Target, UPF0346 protein Q75_08070 from Bacillus coahuilensis: MRKSFYHFLMRYRGGRPGDDISEFAEAAFLDHGFPKATEDYHEICHYLELNGDYLSSMTTFDKVYEEYLIWEK

Starting nanobody, numbered sequentially rather than by an antibody scheme: EVQLQASGGGLVQPGGSLRLSCAASGITSNEYSMSWYRQAPGKQREVVATIGYSGNPLYQDSVEGRFTISRDMAKNTVYLQMNSLKPEDTAVYFCNARLRGSRKNQYWGQGTQVTVSS

Co-folded model of the target and the binder:
Amino acid sequence: MRKSFYHFLMRYRGGRPGDDISEFAEAAFLDHGFPKATEDYHEICHYLELNGDYLSSMTTFDKVYEEYLIWEK
Amino acid sequence: EVQLQASGGGLVQPGGSLRLSCAASGITSNEYSMSWYRQAPGKQREVVATIGYSGNPLYQDSVEGRFTISRDMAKNTVYLQMNSLKPEDTAVYFCNARLRGSRKNQYWGQGTQVTVSS
Repeated sequence: MRKSFYHFLMRYRGGRPGDDISEFAEAAFLDHGFPKATEDYHEICHYLELNGDYLSSMTTFDKVYEEYLIWEK
Repeated sequence: EVQLQASGGGLVQPGGSLRLSCAASGITSNEYSMSWYRQAPGKQREVVATIGYSGNPLYQDSVEGRFTISRDMAKNTVYLQMNSLKPEDTAVYFCNARLRGSRKNQYWGQGTQVTVSS
């Protein structure tokens, strides 16, 4: 059974102030529209491009997604 | 040097209102996001509301509909309008700014105390 990207991202909540990944996780937690059930990179990327005003850079998303792929294996 | 000055806290009765302000100085770009956090005694700091780089707001479920975050780009000031205050809103409130493309990209203001008590 695959765990979603959202589930993985939530493990970064409560991190240090100034940690871009932690800030991403906190904002995504507030974002009721975040796609919580998908693991598809392009679907999440598209969502964030349209709705992710809280995200400082898509590079932050890419970093977490790479960690997610490692963790999922 | 970016500095954040939070103000507007105080003592208020349940059901009352307060407006917090976070004035930023030293910001040279309009590419910033701001957030309000709060920390009650003995509790972990939690995010309350954030306003994104283009001005889109997000709220913690417990405050949605009662609190409004807004931004005045001309003054580089972010506000938190707090209505229908409850005792559980009692905390020190901190503002935070995140700047895009900066080496030091995050700044914190001093806290302002909000106390909701009868």

The site comprised a helical stretch of the target, from Asp20 to Leu30, and the loops around Gly18 and Asp53. The starting binder's CDR2 gathered around target Asp53, its CDR3 reached target Gly18, Asp20 and Ser56, and its framework met target Pro17, Glu23, Leu30 and His32. None of these binders was made or assayed, and every structure and outcome is a computed prediction.

The first mutant combined G55L in CDR2 with R98Y in CDR3. The Gly55 backbone had hydrogen-bonded to target Asp53, while Arg98 had formed a salt bridge with target Asp20 and lain against Glu23. Predicted affinity decreased. No reliable binding arrangement emerged, perhaps because an acidic patch lost its positive partner or CDR2 lost a flexible glycine.

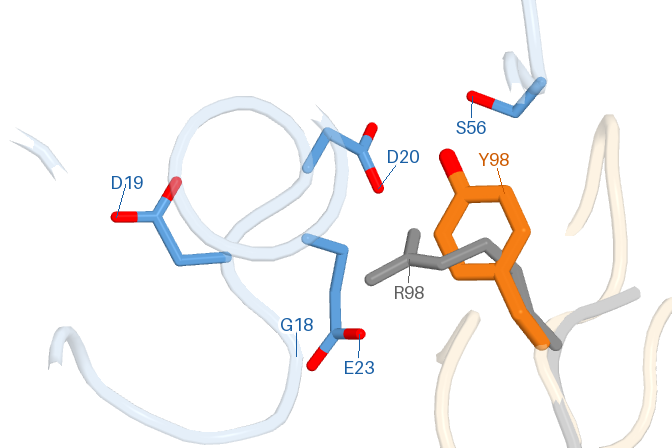
R98Y laid onto the earlier pose near target Asp20 and Glu23, with the old side chain gray, the new one orange and target residues blue. These views use one predicted model apiece and draw its polar contacts as dashes; the text follows the consensus of the predictions, so the two can differ.

G52Y and R98T replaced a CDR2 glycine that grazed target Asp53 and Tyr54, along with the same salt-bridging arginine. In terms of binding, the pair presumably made the binder inferior to the incumbent. The model again could not place it with confidence. Loss of Arg98 was the common factor, although tyrosine may also have crowded CDR2.

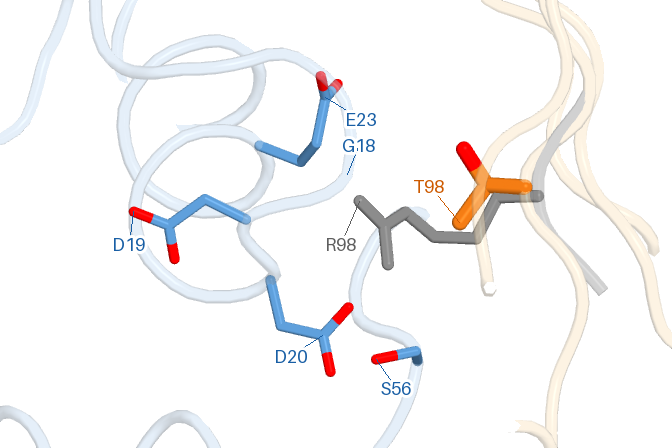
R98T laid onto the earlier pose near target Asp20, Glu23 and Ser56.

T50L changed a CDR2 threonine that just brushed target Leu30, and Q106S shortened a CDR3 glutamine that lay on target Pro17 and Gly18, bonding to the latter's backbone. The modelled complex appeared more stable than the incumbent's, and both replacements were kept. Leu50 packed against target Ala27 and Tyr54, and Ser106 hydrogen-bonded to Glu23, although binder Asn105 released target Asp20. Better filling of a hydrophobic patch and a new polar contact could each have contributed.

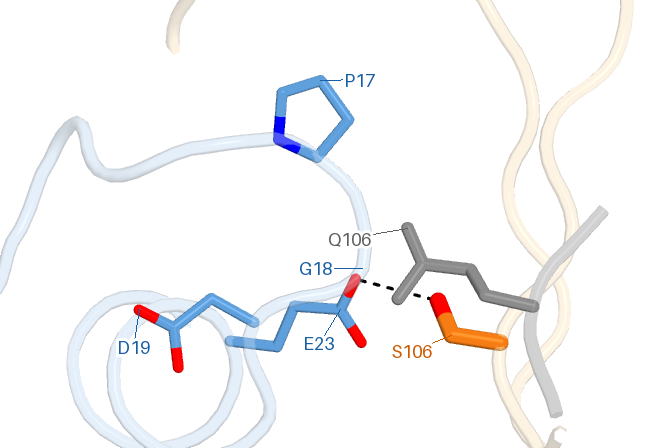
Q106S beside target Pro17, Gly18 and Glu23.

G52R, Y53L and G55K all fell in CDR2. Gly52 had skimmed target Asp53, Tyr53 and Gly55 had bonded to it through their backbones, and Tyr53 had also rested on target Tyr54 and Ser56. Predicted affinity decreased sharply. No dependable placement was found. Positive charge might have suited an aspartate, but swapping both glycines for long side chains while removing the aromatic ring probably disrupted the loop's fit.

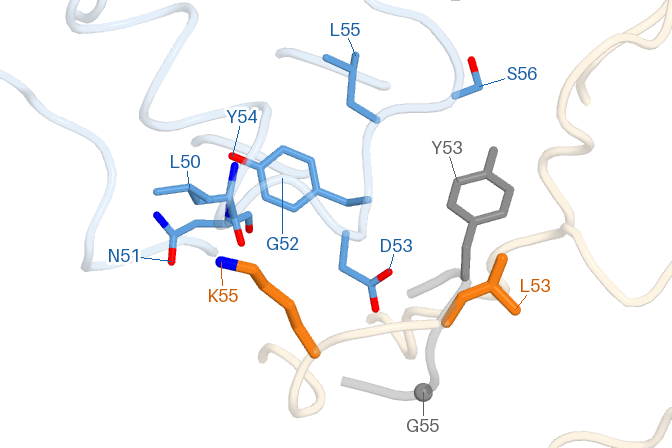
Y53L and G55K laid onto the earlier pose near target Asp53, Tyr54 and Ser56.

G52T revisited the lightly touching glycine, together with R103S at a CDR3 position that had no lasting contact. This mutant was predicted to be a better binder than the incumbent and succeeded it. Thr52 hydrogen-bonded to target Asp53 and packed against it and Tyr54, while Ser103 only skirted the target. Some CDR2 backbone bonds to Asp53 disappeared, but binder Asn96 bonded to target Glu23, Arg100 paired with Asp53, and Gly101 made a backbone bond with Ser56. Threonine seemed small enough to fit where tyrosine and arginine may not have, though R103S could share the credit.

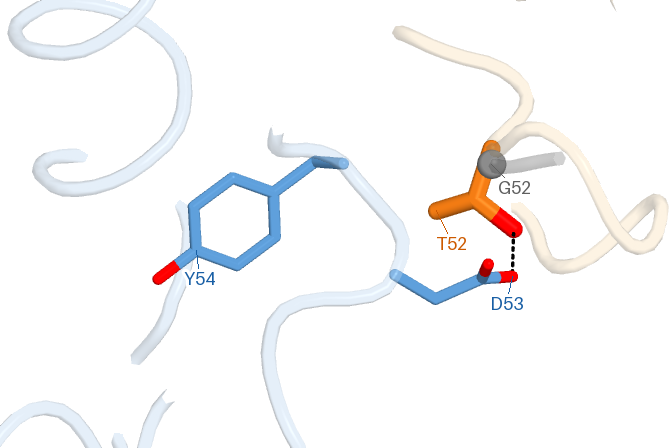
G52T beside target Asp53 and Tyr54.

L58M altered a CDR2 leucine resting on target Leu30, and N105E a CDR3 asparagine that now bonded to target Arg16 and lay on Gly18. The computed complex appeared about as stable as the incumbent's, which stayed. Met58 spread across target Leu30, Asp31 and Tyr54, but Glu105 found no steady partner, and binder Asn96 and Ser106 lost bonds to target Glu23 and Gly18, respectively. Broader packing may have offset the polar losses.

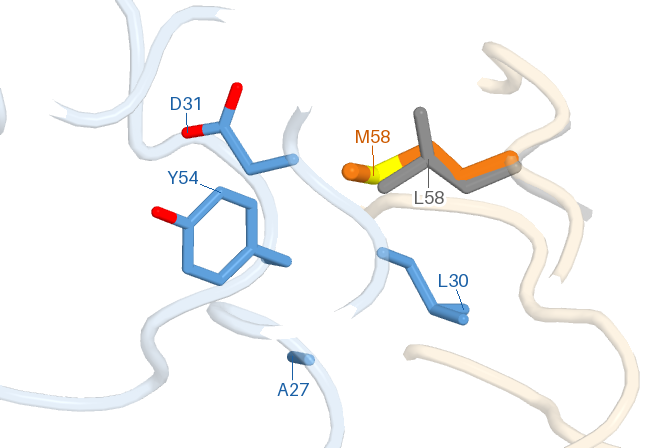
L58M near target Leu30, Asp31 and Tyr54.

L50I and N96K replaced the leucine packed against target Tyr54 and the CDR3 asparagine bonded to target Glu23. Predicted affinity fell steeply. The model settled on no trustworthy complex, leaving no contacts to explain the loss. Isoleucine branches closer to the backbone and lysine is longer than asparagine, so either might have fitted poorly.

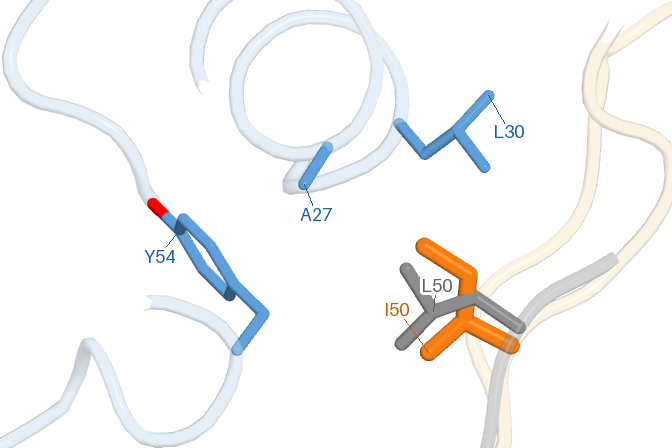
L50I near target Ala27, Leu30 and Tyr54.

S54R and N56S changed CDR2 residues facing target Asp53, which Ser54 had held through backbone and side chain and Asn56 had hardly touched. The pair presumably made the binder far inferior to the incumbent. Arg54 merely leaned on Asp53, and Ser56 stayed marginal. Binder Tyr53 also lost its backbone bond to Asp53 and its packing on target Tyr54 and Ser56, suggesting that the disturbance spread along the loop.

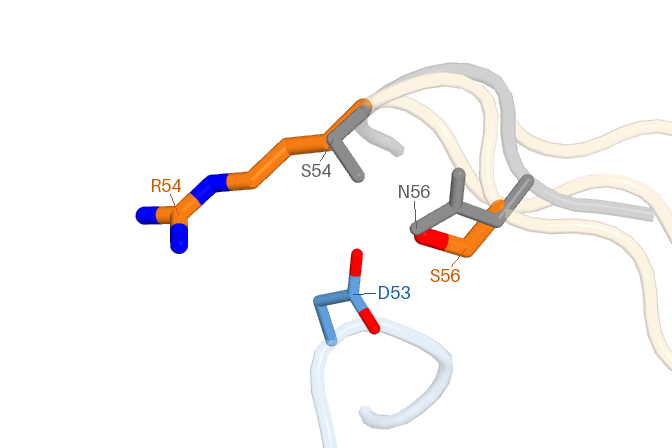
S54R and N56S beside target Asp53.

L50V, S102A and N105Q came next. Leu50 had packed against target Tyr54, the Ser102 backbone in CDR3 had bonded to target Ser56, and Asn105 had engaged target Arg16 and Gly18. Carrying these, the modelled complex appeared less stable than the incumbent's. Each new residue made only glancing contact, and binder Ser106 lost its backbone bond to target Gly18. Valine was probably too short to reach Tyr54, but the loosened CDR3 could equally have been responsible.

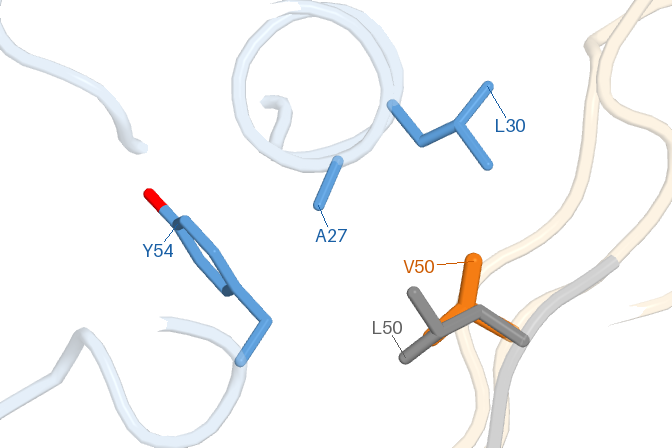
L50V near target Ala27, Leu30 and Tyr54.

S54H replaced the serine bonded to target Asp53, and Y59I a CDR2 tyrosine at the fringe of target Leu30. Expected affinity decreased. His54 kept the hydrogen bonds and added packing, Ile59 remained peripheral, and binder Asn105 let go of target Arg16. The local contacts did not explain the decline.

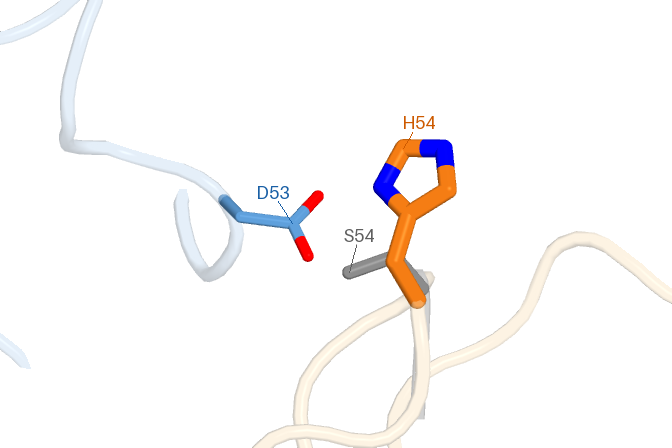
S54H beside target Asp53.

Y53P and S54N altered the binder's tyrosine spanning target Asp53, Tyr54 and Ser56, and the neighboring serine bonded to Asp53. The mutant was predicted to bind less well than the incumbent. Asn54 preserved the serine's bonds, but Pro53 touched only Asp53, and binder Asn96, Arg100 and Asn105 lost polar contacts while others formed. Proline lacks both an aromatic ring and a backbone amide hydrogen, which plausibly accounted for the reduced contact with the target loop.

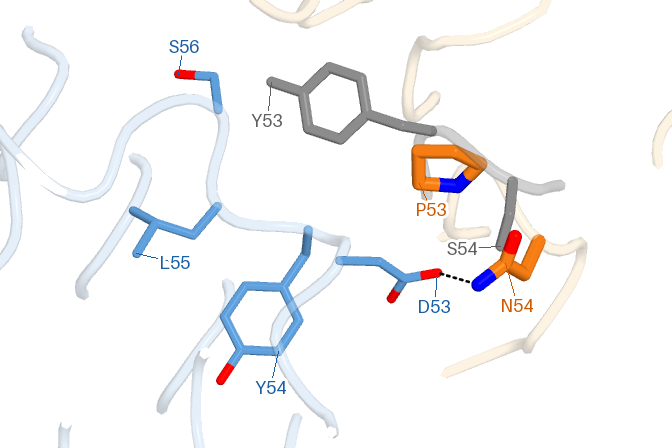
Y53P and S54N beside target Asp53, Tyr54 and Ser56.

Y53R changed that tyrosine again, alongside S103R at a serine with only fleeting contacts and N105E at the asparagine bonded to target Arg16. The computed complex appeared much less stable than the incumbent's. Arg53 formed a salt bridge with target Asp53 but left Tyr54 and Ser56 uncovered, and binder Thr52 also came off Tyr54. Neither Arg103 nor Glu105 engaged the target. The charge pair apparently could not make up for the lost packing, although undoing R103S may also have mattered.

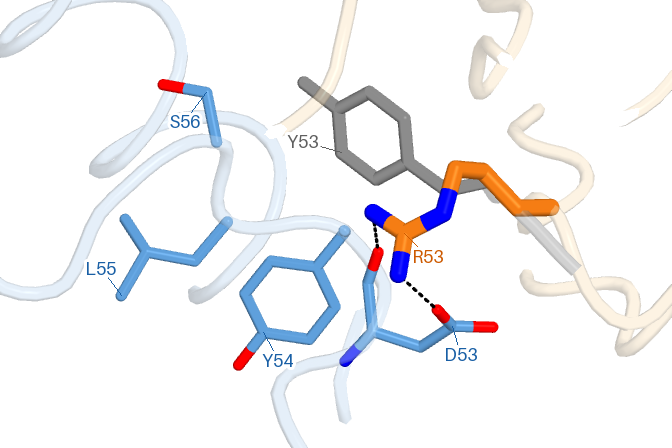
Y53R beside target Asp53, Tyr54 and Ser56.

L50F, N105D and S106N replaced the leucine on target Tyr54, the asparagine on target Arg16, and the serine bonded to target Gly18 and Glu23. Predicted affinity dropped substantially. Phe50 touched target Glu23, Ala27 and Tyr54, Asp105 had no stable partner, and Asn106 held only Gly18. Binder Asn96 lost its bond to Glu23 as well, so the larger ring or the altered CDR3 may have disturbed the bonding around that glutamate.

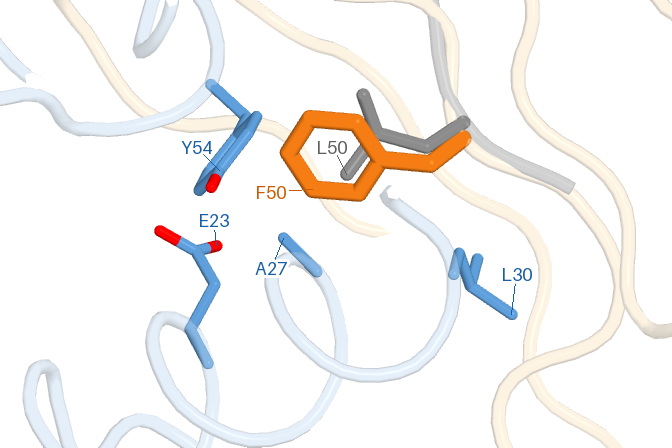
L50F near target Glu23, Ala27 and Tyr54.

N56R, K104G and N105E were tried together. Asn56 had grazed target Asp53, Lys104 in CDR3 had brushed target Gly18 and Asp20, and Asn105 had bonded to target Arg16. In binding terms, the mutant was presumably superior to the incumbent, and it took over. Arg56 formed a salt bridge with target Asp53 and bonded to the Asn51 backbone, while binder Arg100 gave up its own bridge to Asp53. Gly104 stayed marginal, but Glu105 now paired with Arg16. Since that glutamate had found no partner beside Lys104, glycine may have freed the loop to present it, though no mutant isolated this effect.

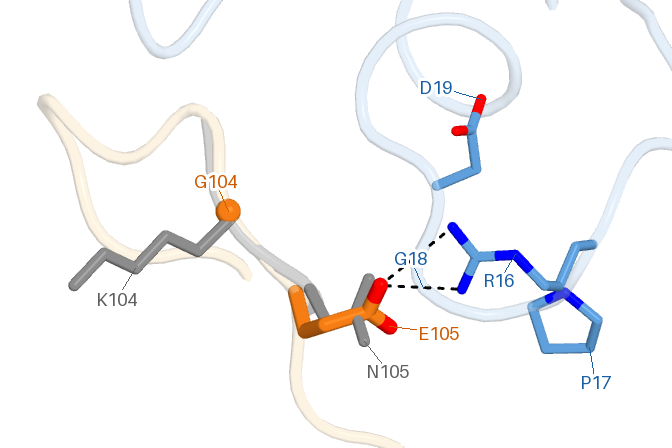
K104G and N105E near target Arg16 and Gly18.

E31S and S33Q changed CDR1 residues that had no persistent contact with the target. The modelled complex appeared as stable as the incumbent's, and neither replacement was kept. Ser31 stayed clear, while Gln33 reached target Tyr54. Binder Leu50 gained target Leu30 and Ser103 left target Thr59, an apparently even exchange.

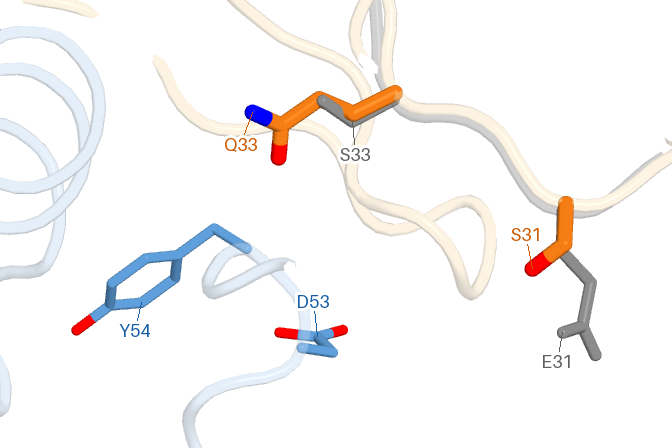
E31S and S33Q, with target Asp53 and Tyr54.

S33Q, at the same non-contacting serine, was then paired with S54K at the serine bonded to target Asp53. Predicted affinity was maintained, and the incumbent stayed. Gln33 again met target Tyr54, while Lys54 lay against Asp53 without a salt bridge, and binder Tyr53 lost its backbone bond there. Unlike the earlier Arg54 mutant, this one kept the tyrosine's packing, which may explain why a long side chain was tolerated.

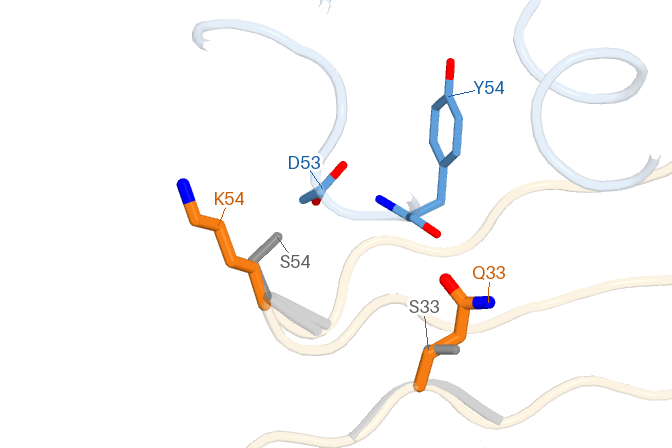
S33Q and S54K near target Asp53 and Tyr54.

The best design carried T50L, G52T, N56R, R103S, K104G, N105E and Q106S. It was predicted to bind far better than the start, with a moderately confident interface.

Final sequence: EVQLQASGGGLVQPGGSLRLSCAASGITSNEYSMSWYRQAPGKQREVVALITYSGRPLYQDSVEGRFTISRDMAKNTVYLQMNSLKPEDTAVYFCNARLRGSSGESYWGQGTQVTVSS

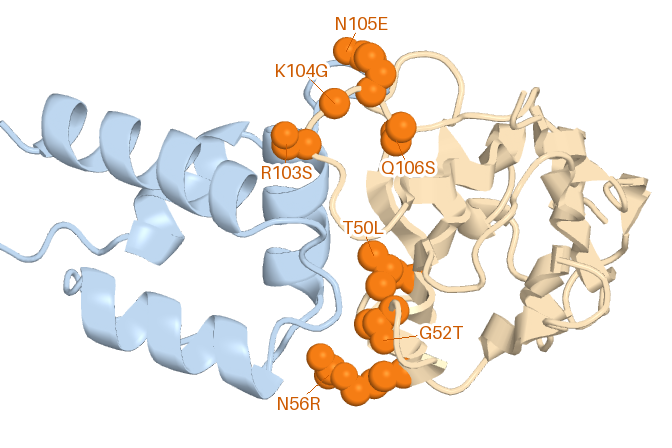
The final complex, with the target pale blue, the binder pale orange and side chains differing from the start as orange spheres.

The predictions favored a binder that surrounded target Asp53 with small hydrogen-bonding side chains at positions 52 and 54 and an arginine at 56, while aromatic Tyr53 covered the adjoining target loop. At the target helix, they favored leucine at 50 against Ala27 and hydrophobic residues at 47 and 58 against Leu30. In CDR3, the preferred design had Arg98 and Ser106 on target Glu23, backbone bonds to target Gly18 and Ser56, and Glu105, following a glycine, paired with target Arg16.

The predictions disfavored mutants that removed Tyr53 or Arg98, put bulky residues at 52 or 55, or exchanged Leu50 for isoleucine, valine or phenylalanine. Positive charge near target Asp53 was no general remedy, as it formed part of a predicted gain only at position 56. Every mutant carried several replacements, so these preferences remained inferences from combinations.